# Shaping a nanobody interface on ejaculatory bulb-specific protein 3

The surface that the nanobody covers on ejaculatory bulb-specific protein 3, from Obtectomera, is built from helices and their adjoining loops. It presents a hydrophobic patch of isoleucine, methionine and tyrosine side chains, with both basic and acidic residues nearby.

Target sequence: MNVDDVISNRRLLIAYVKCVLEKGRCTPEGKELKSHITEALQSGCDKCTDRQRRSIRKVIKHLIHNENNYWNQLVNMYDPNKIYSKMYERELGTI

Starting nanobody (VHH, 116 residues): QVQLQESGGGLVQAGGSLRLSCVASGRIFSTNMVVWFRQAPGKERKFVAAISGGLAEYAESVKGRFTISRDNAKNTVHLQMNSLKPEDTAVYYCHSLKVLRKGSYWGKGTQVTVSS

Computed backbone of the complex, before any changes:
């Protein structure tokens, strides 16, 4: 998956986010993003590779800045105690 | 190479207190998020408390009773557990990670048993 291409295509990004929220159909690429987003919000991506961490960092930063409503829905679903999401907002939200 | 060591567990009567410690062998706690989890027999691991950048978060079930703190000079994170209840009985694990970066470490756990 090329994360830069996904971020730059809002229609594609929203389709993937809906897959992650279980509100839409999941392609293989959508399932891959779902696994990374859920790991990031549930464990801080402790089992991810360095490449996966870099990729999901870009996606999360983009969601925080440009798709805040969807970001909040993802947080409510996967990080209801706001452990990792508060960290991501503080680290990525100001840049 | 970082290793985490929990200590301070034991048997305590309900209403009592324990102080858990998590010591790292490397210089990691000043920048890492540290999370305490607990796991009772036959149950899923549950979030207890986390500290990152001087900010603490708590599970609702422990708010007001538990306090997480960090001593960067000793490379140690503490969990002060007051007003303990039998429901707090579990193995307590510390987990240290850099958010979205390499460097995830787990301790082996320490047993806390609260008798009624």

Residues are numbered sequentially along each chain, without an antibody numbering scheme. All structures and binding changes described here are computed predictions, not measurements.

At the start, binder Met33 (CDR1), Phe47 (framework) and Val99 (CDR3) together cover target Ile83, Tyr84, Met87 and Tyr88. CDR2 meets target Lys86 and Arg90, while CDR3 extends to target Asp46, Asp50 and Arg57. Each variant is made from, and compared with, the best design so far, called the working design.

## 1. S52N/L100W/K102D

Under S52N/L100W/K102D, predicted binding is worse, and the starting design is kept. In that design, binder Ser52 hydrogen-bonds to target Arg90, Leu100 rests against target Cys45, Arg57 and Tyr88, and Lys102 lies against target Asp50. The variant cannot be placed reliably, so its contacts are unknown. Aspartate may be repelled by Asp50, or tryptophan may be too bulky, but the effects cannot be separated.

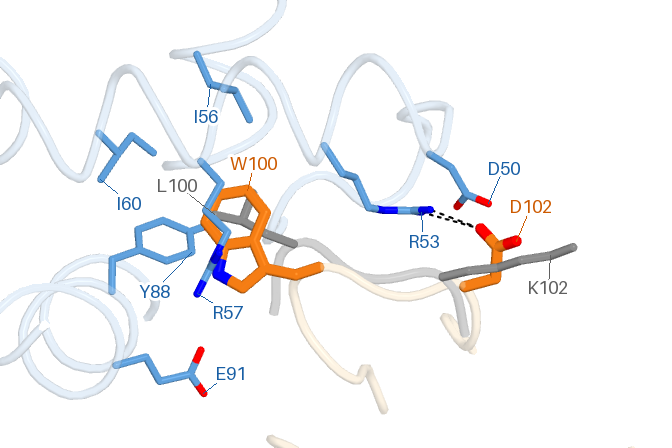
L100W and K102D near target Asp50, Arg57 and Tyr88, with old side chains in gray, new ones in orange and target residues in blue. These views use one predicted model apiece and draw its polar contacts as dashes; a bond that most other predictions lack is treated as absent in the text.

## 2. G53D/L97N/R101W

For the modelled complex, G53D/L97N/R101W is an affinity-reducing change and is discarded. Binder Gly53 originally grazes target Arg90, Leu97 sits against target Gly44, and Arg101 lies near the like charge of target Arg57. Removing that repulsion looks helpful, yet no dependable binding arrangement emerges. One possible cost is the exchange of a nonpolar leucine for asparagine, which needs hydrogen-bond partners when buried.

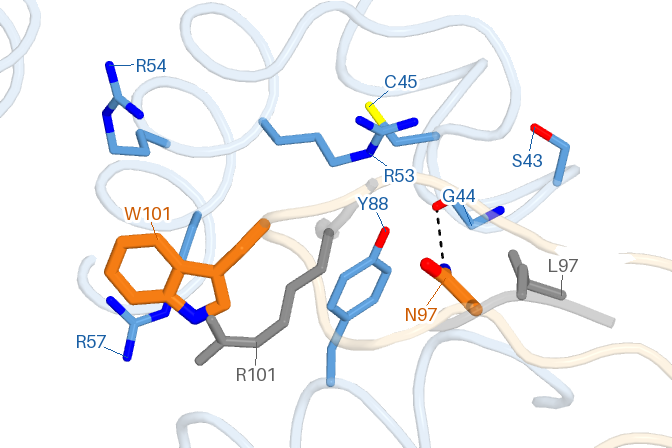
R101W and L97N with target Gly44, Arg53, Arg57 and Tyr88.

## 3. S52E/R101K/S104R

The predicted effect of S52E/R101K/S104R on binding is negative, so the starting design stands. Binder Ser52 contacts target Met87 and Arg90, and Ser104 brushes target Asp46, so both substitutions appear to offer complementary charges. Lysine at binder position 101 keeps the positive charge near target Arg57. The variant's placement is nevertheless uncertain, and the contacts do not explain the loss.

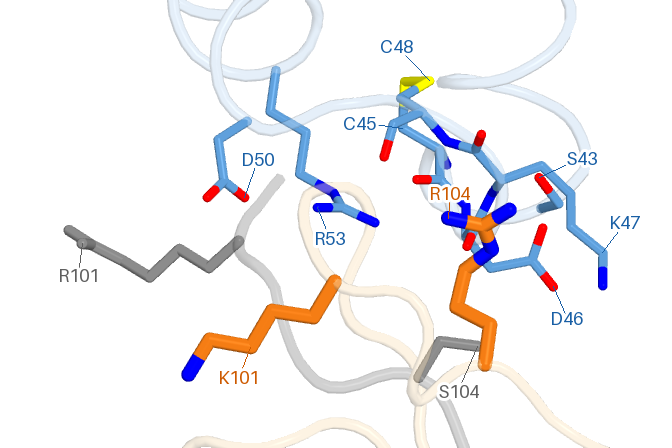
S104R and R101K, laid onto the earlier design's pose, near target Asp46, Asp50 and Arg53.

## 4. S52G/E57I

After S52G/E57I, the binder is expected to gain affinity, and this variant becomes the working design. Both substitutions lie in CDR2. Gly52 gives up the serine's hydrogen bond to target Arg90 and most of its contact with target Met87, but the backbone of binder Gly53 now bonds to Arg90. Ile57 loses the glutamate's salt bridge to target Lys86 while still lying against that residue. Glycine may let the loop settle differently, and isoleucine may suit the lysine's hydrocarbon stem.

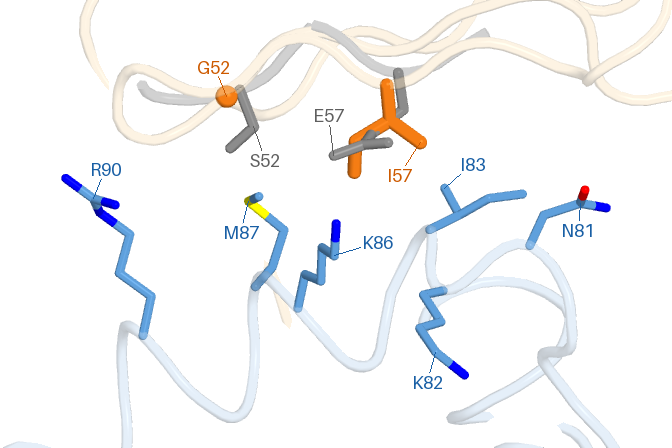
E57I and S52G beside target Ile83, Lys86, Met87 and Arg90.

## 5. V99L/K102Q

Under V99L/K102Q, predicted binding is essentially unaffected, and the working design is unchanged. In CDR3, Leu99 retains the valine's contacts with target Met87 and Tyr88 and also reaches Tyr84. Binder Gln102 hydrogen-bonds to target Asp50, which the lysine only skims. Elsewhere, binder His95 loses a hydrogen bond to target Asp46, so gains and losses may cancel.

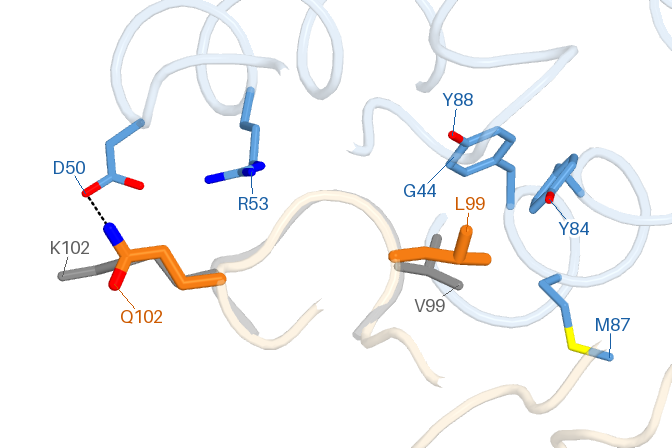
V99L and K102Q with target Asp50, Tyr84, Met87 and Tyr88.

## 6. H95K/L100D/K102Q

In complex with the target, H95K/L100D/K102Q is predicted to be affinity-enhancing, and all three CDR3 substitutions are carried forward. Binder Lys95 replaces the histidine's hydrogen bond to target Asp46 with a salt bridge and also bonds to the backbone of target Ser43. Binder Asp100 trades the leucine's packing for a salt bridge with target Arg57. Binder Gln102 makes only glancing contact with target Cys45 and Arg53.

The nanobody also shifts. Its Thr31 backbone takes over from Gly53 in bonding to target Arg90, Met33 exchanges target Tyr84 for Lys86, Val35 meets target Ile83, and Leu97 leaves target Gly44. The new charge pairs are a plausible source of the gain, although neither is tested alone.

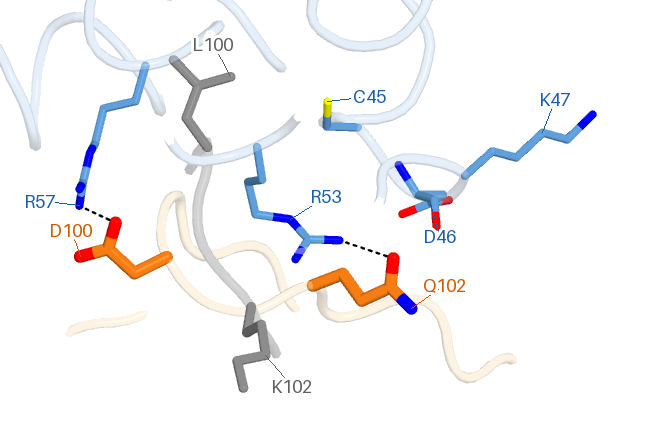
L100D and K102Q near target Cys45, Arg53 and Arg57, with the old binder laid onto the new pose.

## 7. N32E/S104D

The computed effect of N32E/S104D on binding is strongly negative, and the variant is dropped. Binder Asn32 and Ser104 are peripheral, lightly touching target Arg90 and Asp46 respectively. With both made acidic, the complex has no reliable geometry. Binder Asp104 could repel target Asp46 and disturb its pairing with binder Lys95.

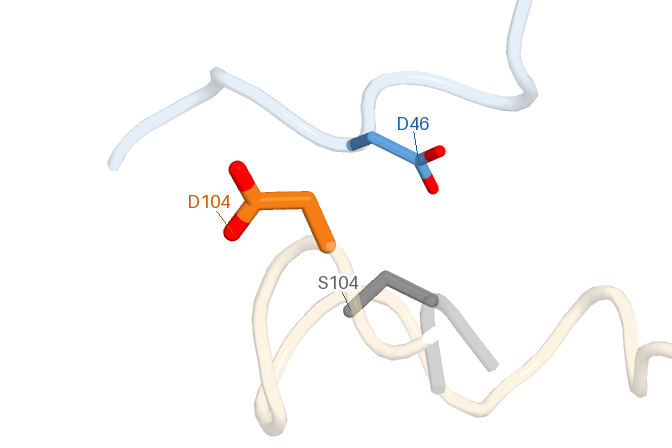
S104D beside target Asp46, with the variant laid onto the earlier design's pose.

## 8. V99L/R101S

After V99L/R101S, the binder is predicted to lose much affinity relative to the working design, which is retained. Binder Val99 nestles among target Arg57, Met87, Tyr88 and Glu91, whereas Arg101 merely grazes target Arg53. The variant finds no convincing position. Leucine is tolerated in variant 5, which casts suspicion on R101S, although the binder has since shifted and the arginine's faint contact does not explain so large a loss.

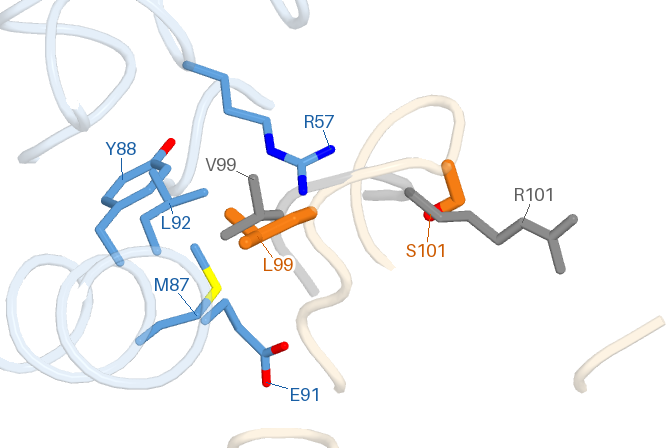
V99L and R101S with target Arg57, Met87, Tyr88 and Glu91.

## 9. I57V/V99D/D100W

Under I57V/V99D/D100W, modelled binding is far worse, and no substitution is kept. The variant shortens binder Ile57 where it meets target Lys86, puts an acid where binder Val99 faces target Met87, Tyr88 and Glu91, and removes the carboxylate paired with target Arg57. No trustworthy structure results. Burying a negative charge beside Glu91 and losing the salt bridge are both likely penalties.

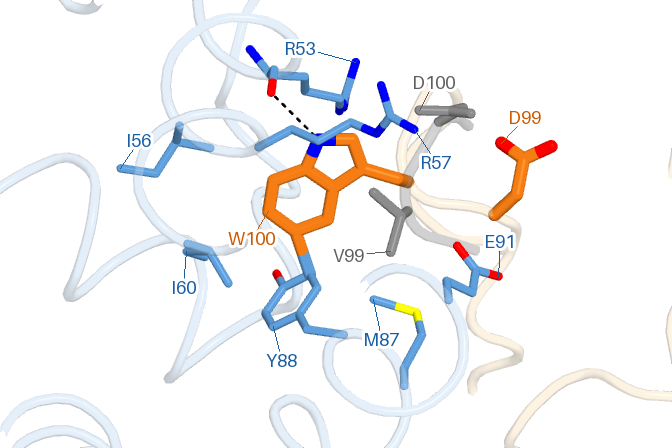
D100W and V99D among target Arg57, Met87, Tyr88 and Glu91.

## 10. T31E/L97K/K98V

For the predicted complex, T31E/L97K/K98V is a strongly affinity-reducing change and is set aside. In the working design, the Thr31 backbone bonds to target Arg90, Leu97 covers target Tyr84 and Met87, and Lys98 forms a salt bridge with target Glu91. The new contacts cannot be assigned. The CDR3 substitutions plausibly mismatch both sites, bringing charge to a hydrophobic patch while depriving an acid of its partner.

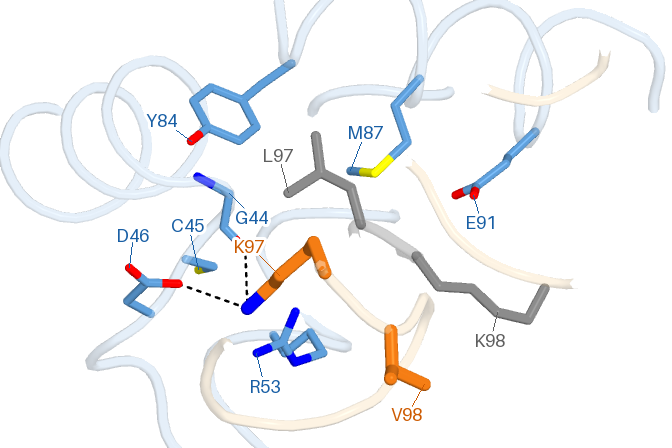
L97K and K98V near target Tyr84, Met87 and Glu91.

## 11. M33I/R101S

The effect of M33I/R101S on predicted binding is strongly negative, leaving the working design in place. Binder Met33 lies against target Lys86 and Met87, and a shorter, branched isoleucine might fit differently, but the variant cannot be positioned with confidence. It shares R101S with variant 8. This suggests that binder Arg101 matters beyond its slight contact with target Arg53, perhaps by supporting the shape of CDR3.

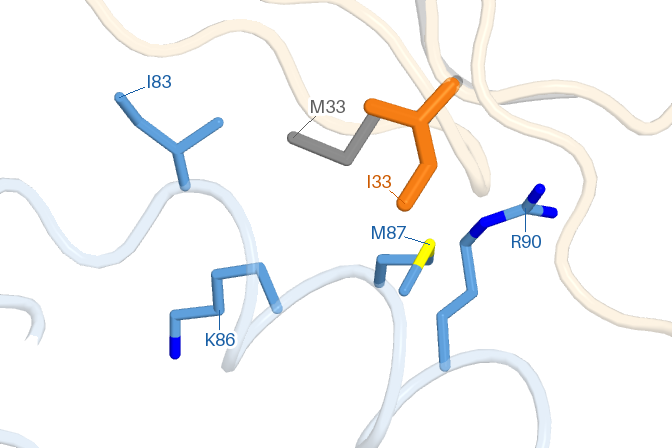
M33I, laid onto the earlier design's pose, beside target Ile83, Lys86, Met87 and Arg90.

## 12. N32R/Q102K

After N32R/Q102K, a large loss in affinity is expected, and the variant is not adopted. Binder Arg32 makes no stable target contact, and neighbouring Thr31 loses its backbone hydrogen bond to target Arg90. Binder Lys102, like the glutamine before it, only brushes target Arg53. Both substitutions add positive charge near target arginines, so repulsion may contribute.

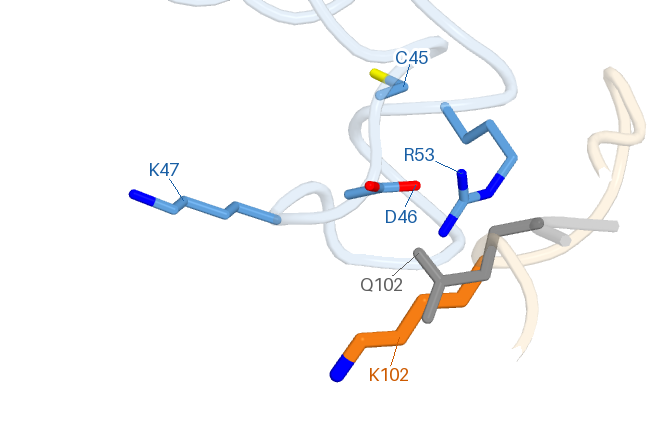
Q102K with target Cys45, Asp46, Lys47 and Arg53.

## 13. G52A/L55I/D100I

Under G52A/L55I/D100I, computed binding is far worse, and the working design stands. Beforehand, binder Gly52 just reaches target Arg90, Leu55 leans on target Lys86, and Asp100 pairs with target Arg57. The variant has no well-defined placement. Loss of the charge pair is a reasonable explanation, as in variant 9, although the added methyl group and altered branching in CDR2 may also matter.

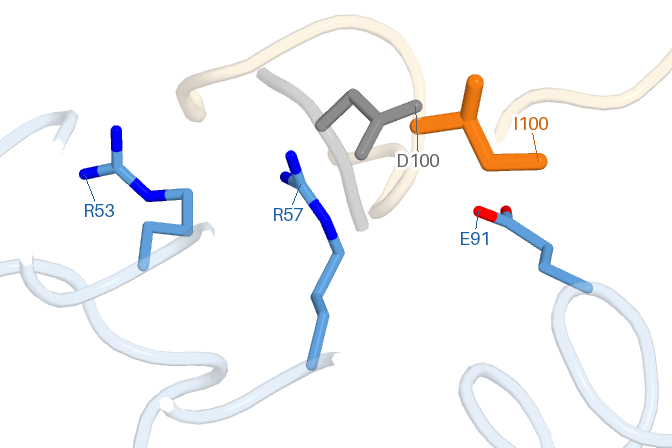
D100I near target Arg53, Arg57 and Glu91.

## 14. M33I/V99L

For the modelled complex, M33I/V99L is a strongly affinity-enhancing change and becomes the working design. Binder Ile33 keeps the contact with target Met87 but releases Lys86. Binder Leu99 stays against target Met87, Tyr88 and Glu91 and exchanges Arg57 for Gly44, while its backbone hydrogen bond moves from target Glu91 to Arg53.

The binder shifts as well. Its Gly53 and Lys98 backbones bond to target Arg90 and Arg53 respectively, and its Leu97 moves from target Met87 to Gly44. Binder Thr31 and Val35 give up their contacts with target Arg90 and Ile83. The two hydrophobic substitutions appear to reseat the loops. Each fares badly alongside R101S, which further implicates the loss of Arg101, although they may also depend on each other.

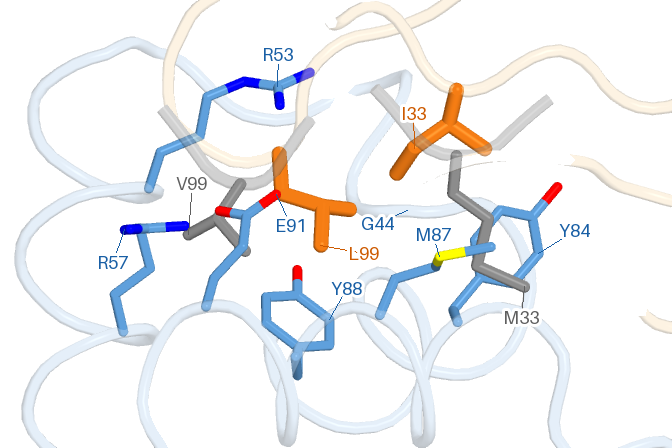
V99L and M33I among target Gly44, Arg53, Met87, Tyr88 and Glu91.

## 15. I51M/G52M

The predicted effect of I51M/G52M on binding is strongly negative, so neither substitution is kept. Both original CDR2 residues only skim target Met87. Binder Met51 has no lasting contact, whereas Met52 presses against target Met87, Arg90 and Glu91 and bonds to Arg90 through its backbone. However, binder Gly53 and Leu99 lose their backbone bonds, Leu97 leaves target Gly44, and Asp100 approaches the like charge of target Glu91. Added bulk seems to buy local contact at the expense of the wider fit.

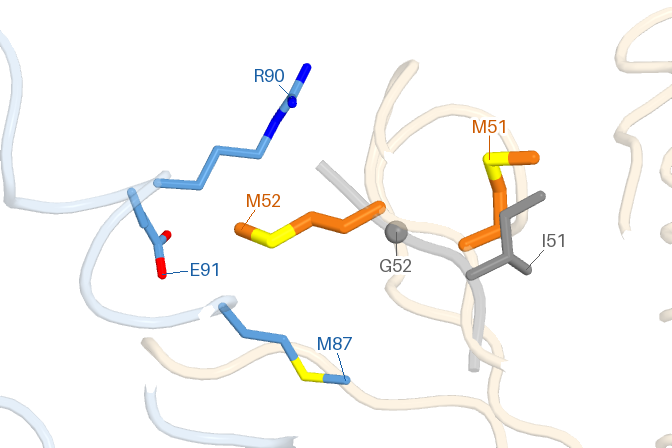
G52M and I51M beside target Met87, Arg90 and Glu91.

## 16. I51L/L97A/L99E

After I51L/L97A/L99E, predicted affinity falls far below that of the working design, which is retained. Binder Ile51 has little contact to lose, but Leu97 covers target Gly44 and Tyr84, and Leu99 sits on the hydrophobic patch beside target Glu91. The variant yields no reliable complex. Alanine probably leaves a gap, while glutamate would repeat the charge mismatch proposed for variant 9.

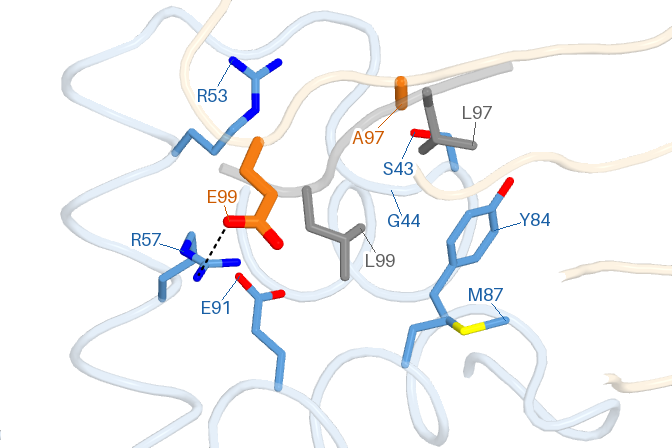
L99E and L97A with target Gly44, Tyr84, Met87 and Glu91.

## The final design and the target's preferences

The best design overall is variant 14, which carries M33I/S52G/E57I/H95K/V99L/L100D/K102Q. It is predicted to bind far better than the starting nanobody, and its interface is modelled with confidence.

Final sequence: QVQLQESGGGLVQAGGSLRLSCVASGRIFSTNIVVWFRQAPGKERKFVAAIGGGLAIYAESVKGRFTISRDNAKNTVHLQMNSLKPEDTAVYYCKSLKLDRQGSYWGKGTQVTVSS

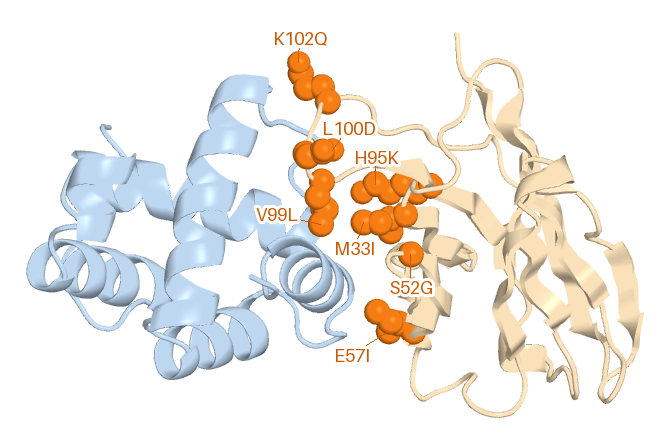
The final complex, with the target in pale blue, the binder in pale orange and side chains that differ from the start as orange spheres.

The predictions favor a nonpolar centre, with binder Ile33, Phe47, Leu97 and Leu99 covering target Ile83, Tyr84, Met87, Tyr88 and Gly44. In CDR2 they favor aliphatic Leu55 and Ile57 against target Lys86, and glycines at positions 52 and 53, where the backbone reaches target Arg90.

Around this centre, they favor complementary polar groups: binder Lys95 and Ser104 at target Asp46, Asp100 against target Arg57, and Gln102 along target Cys48 to Asp50. The backbones of binder Lys98, Leu99 and Arg101 hold target Arg53. Arg101 is best retained, since every variant that replaces it is predicted to bind worse.

The predictions disfavor acids at binder position 99, small or polar residues at 97, bulk at 52, and hydrophobic replacements for Asp100. Because every variant combines substitutions, these preferences remain inferences. Together they point to closely fitted aliphatic side chains in the centre, matched charges at the edge, and room for the loop backbones to reach the target's arginines.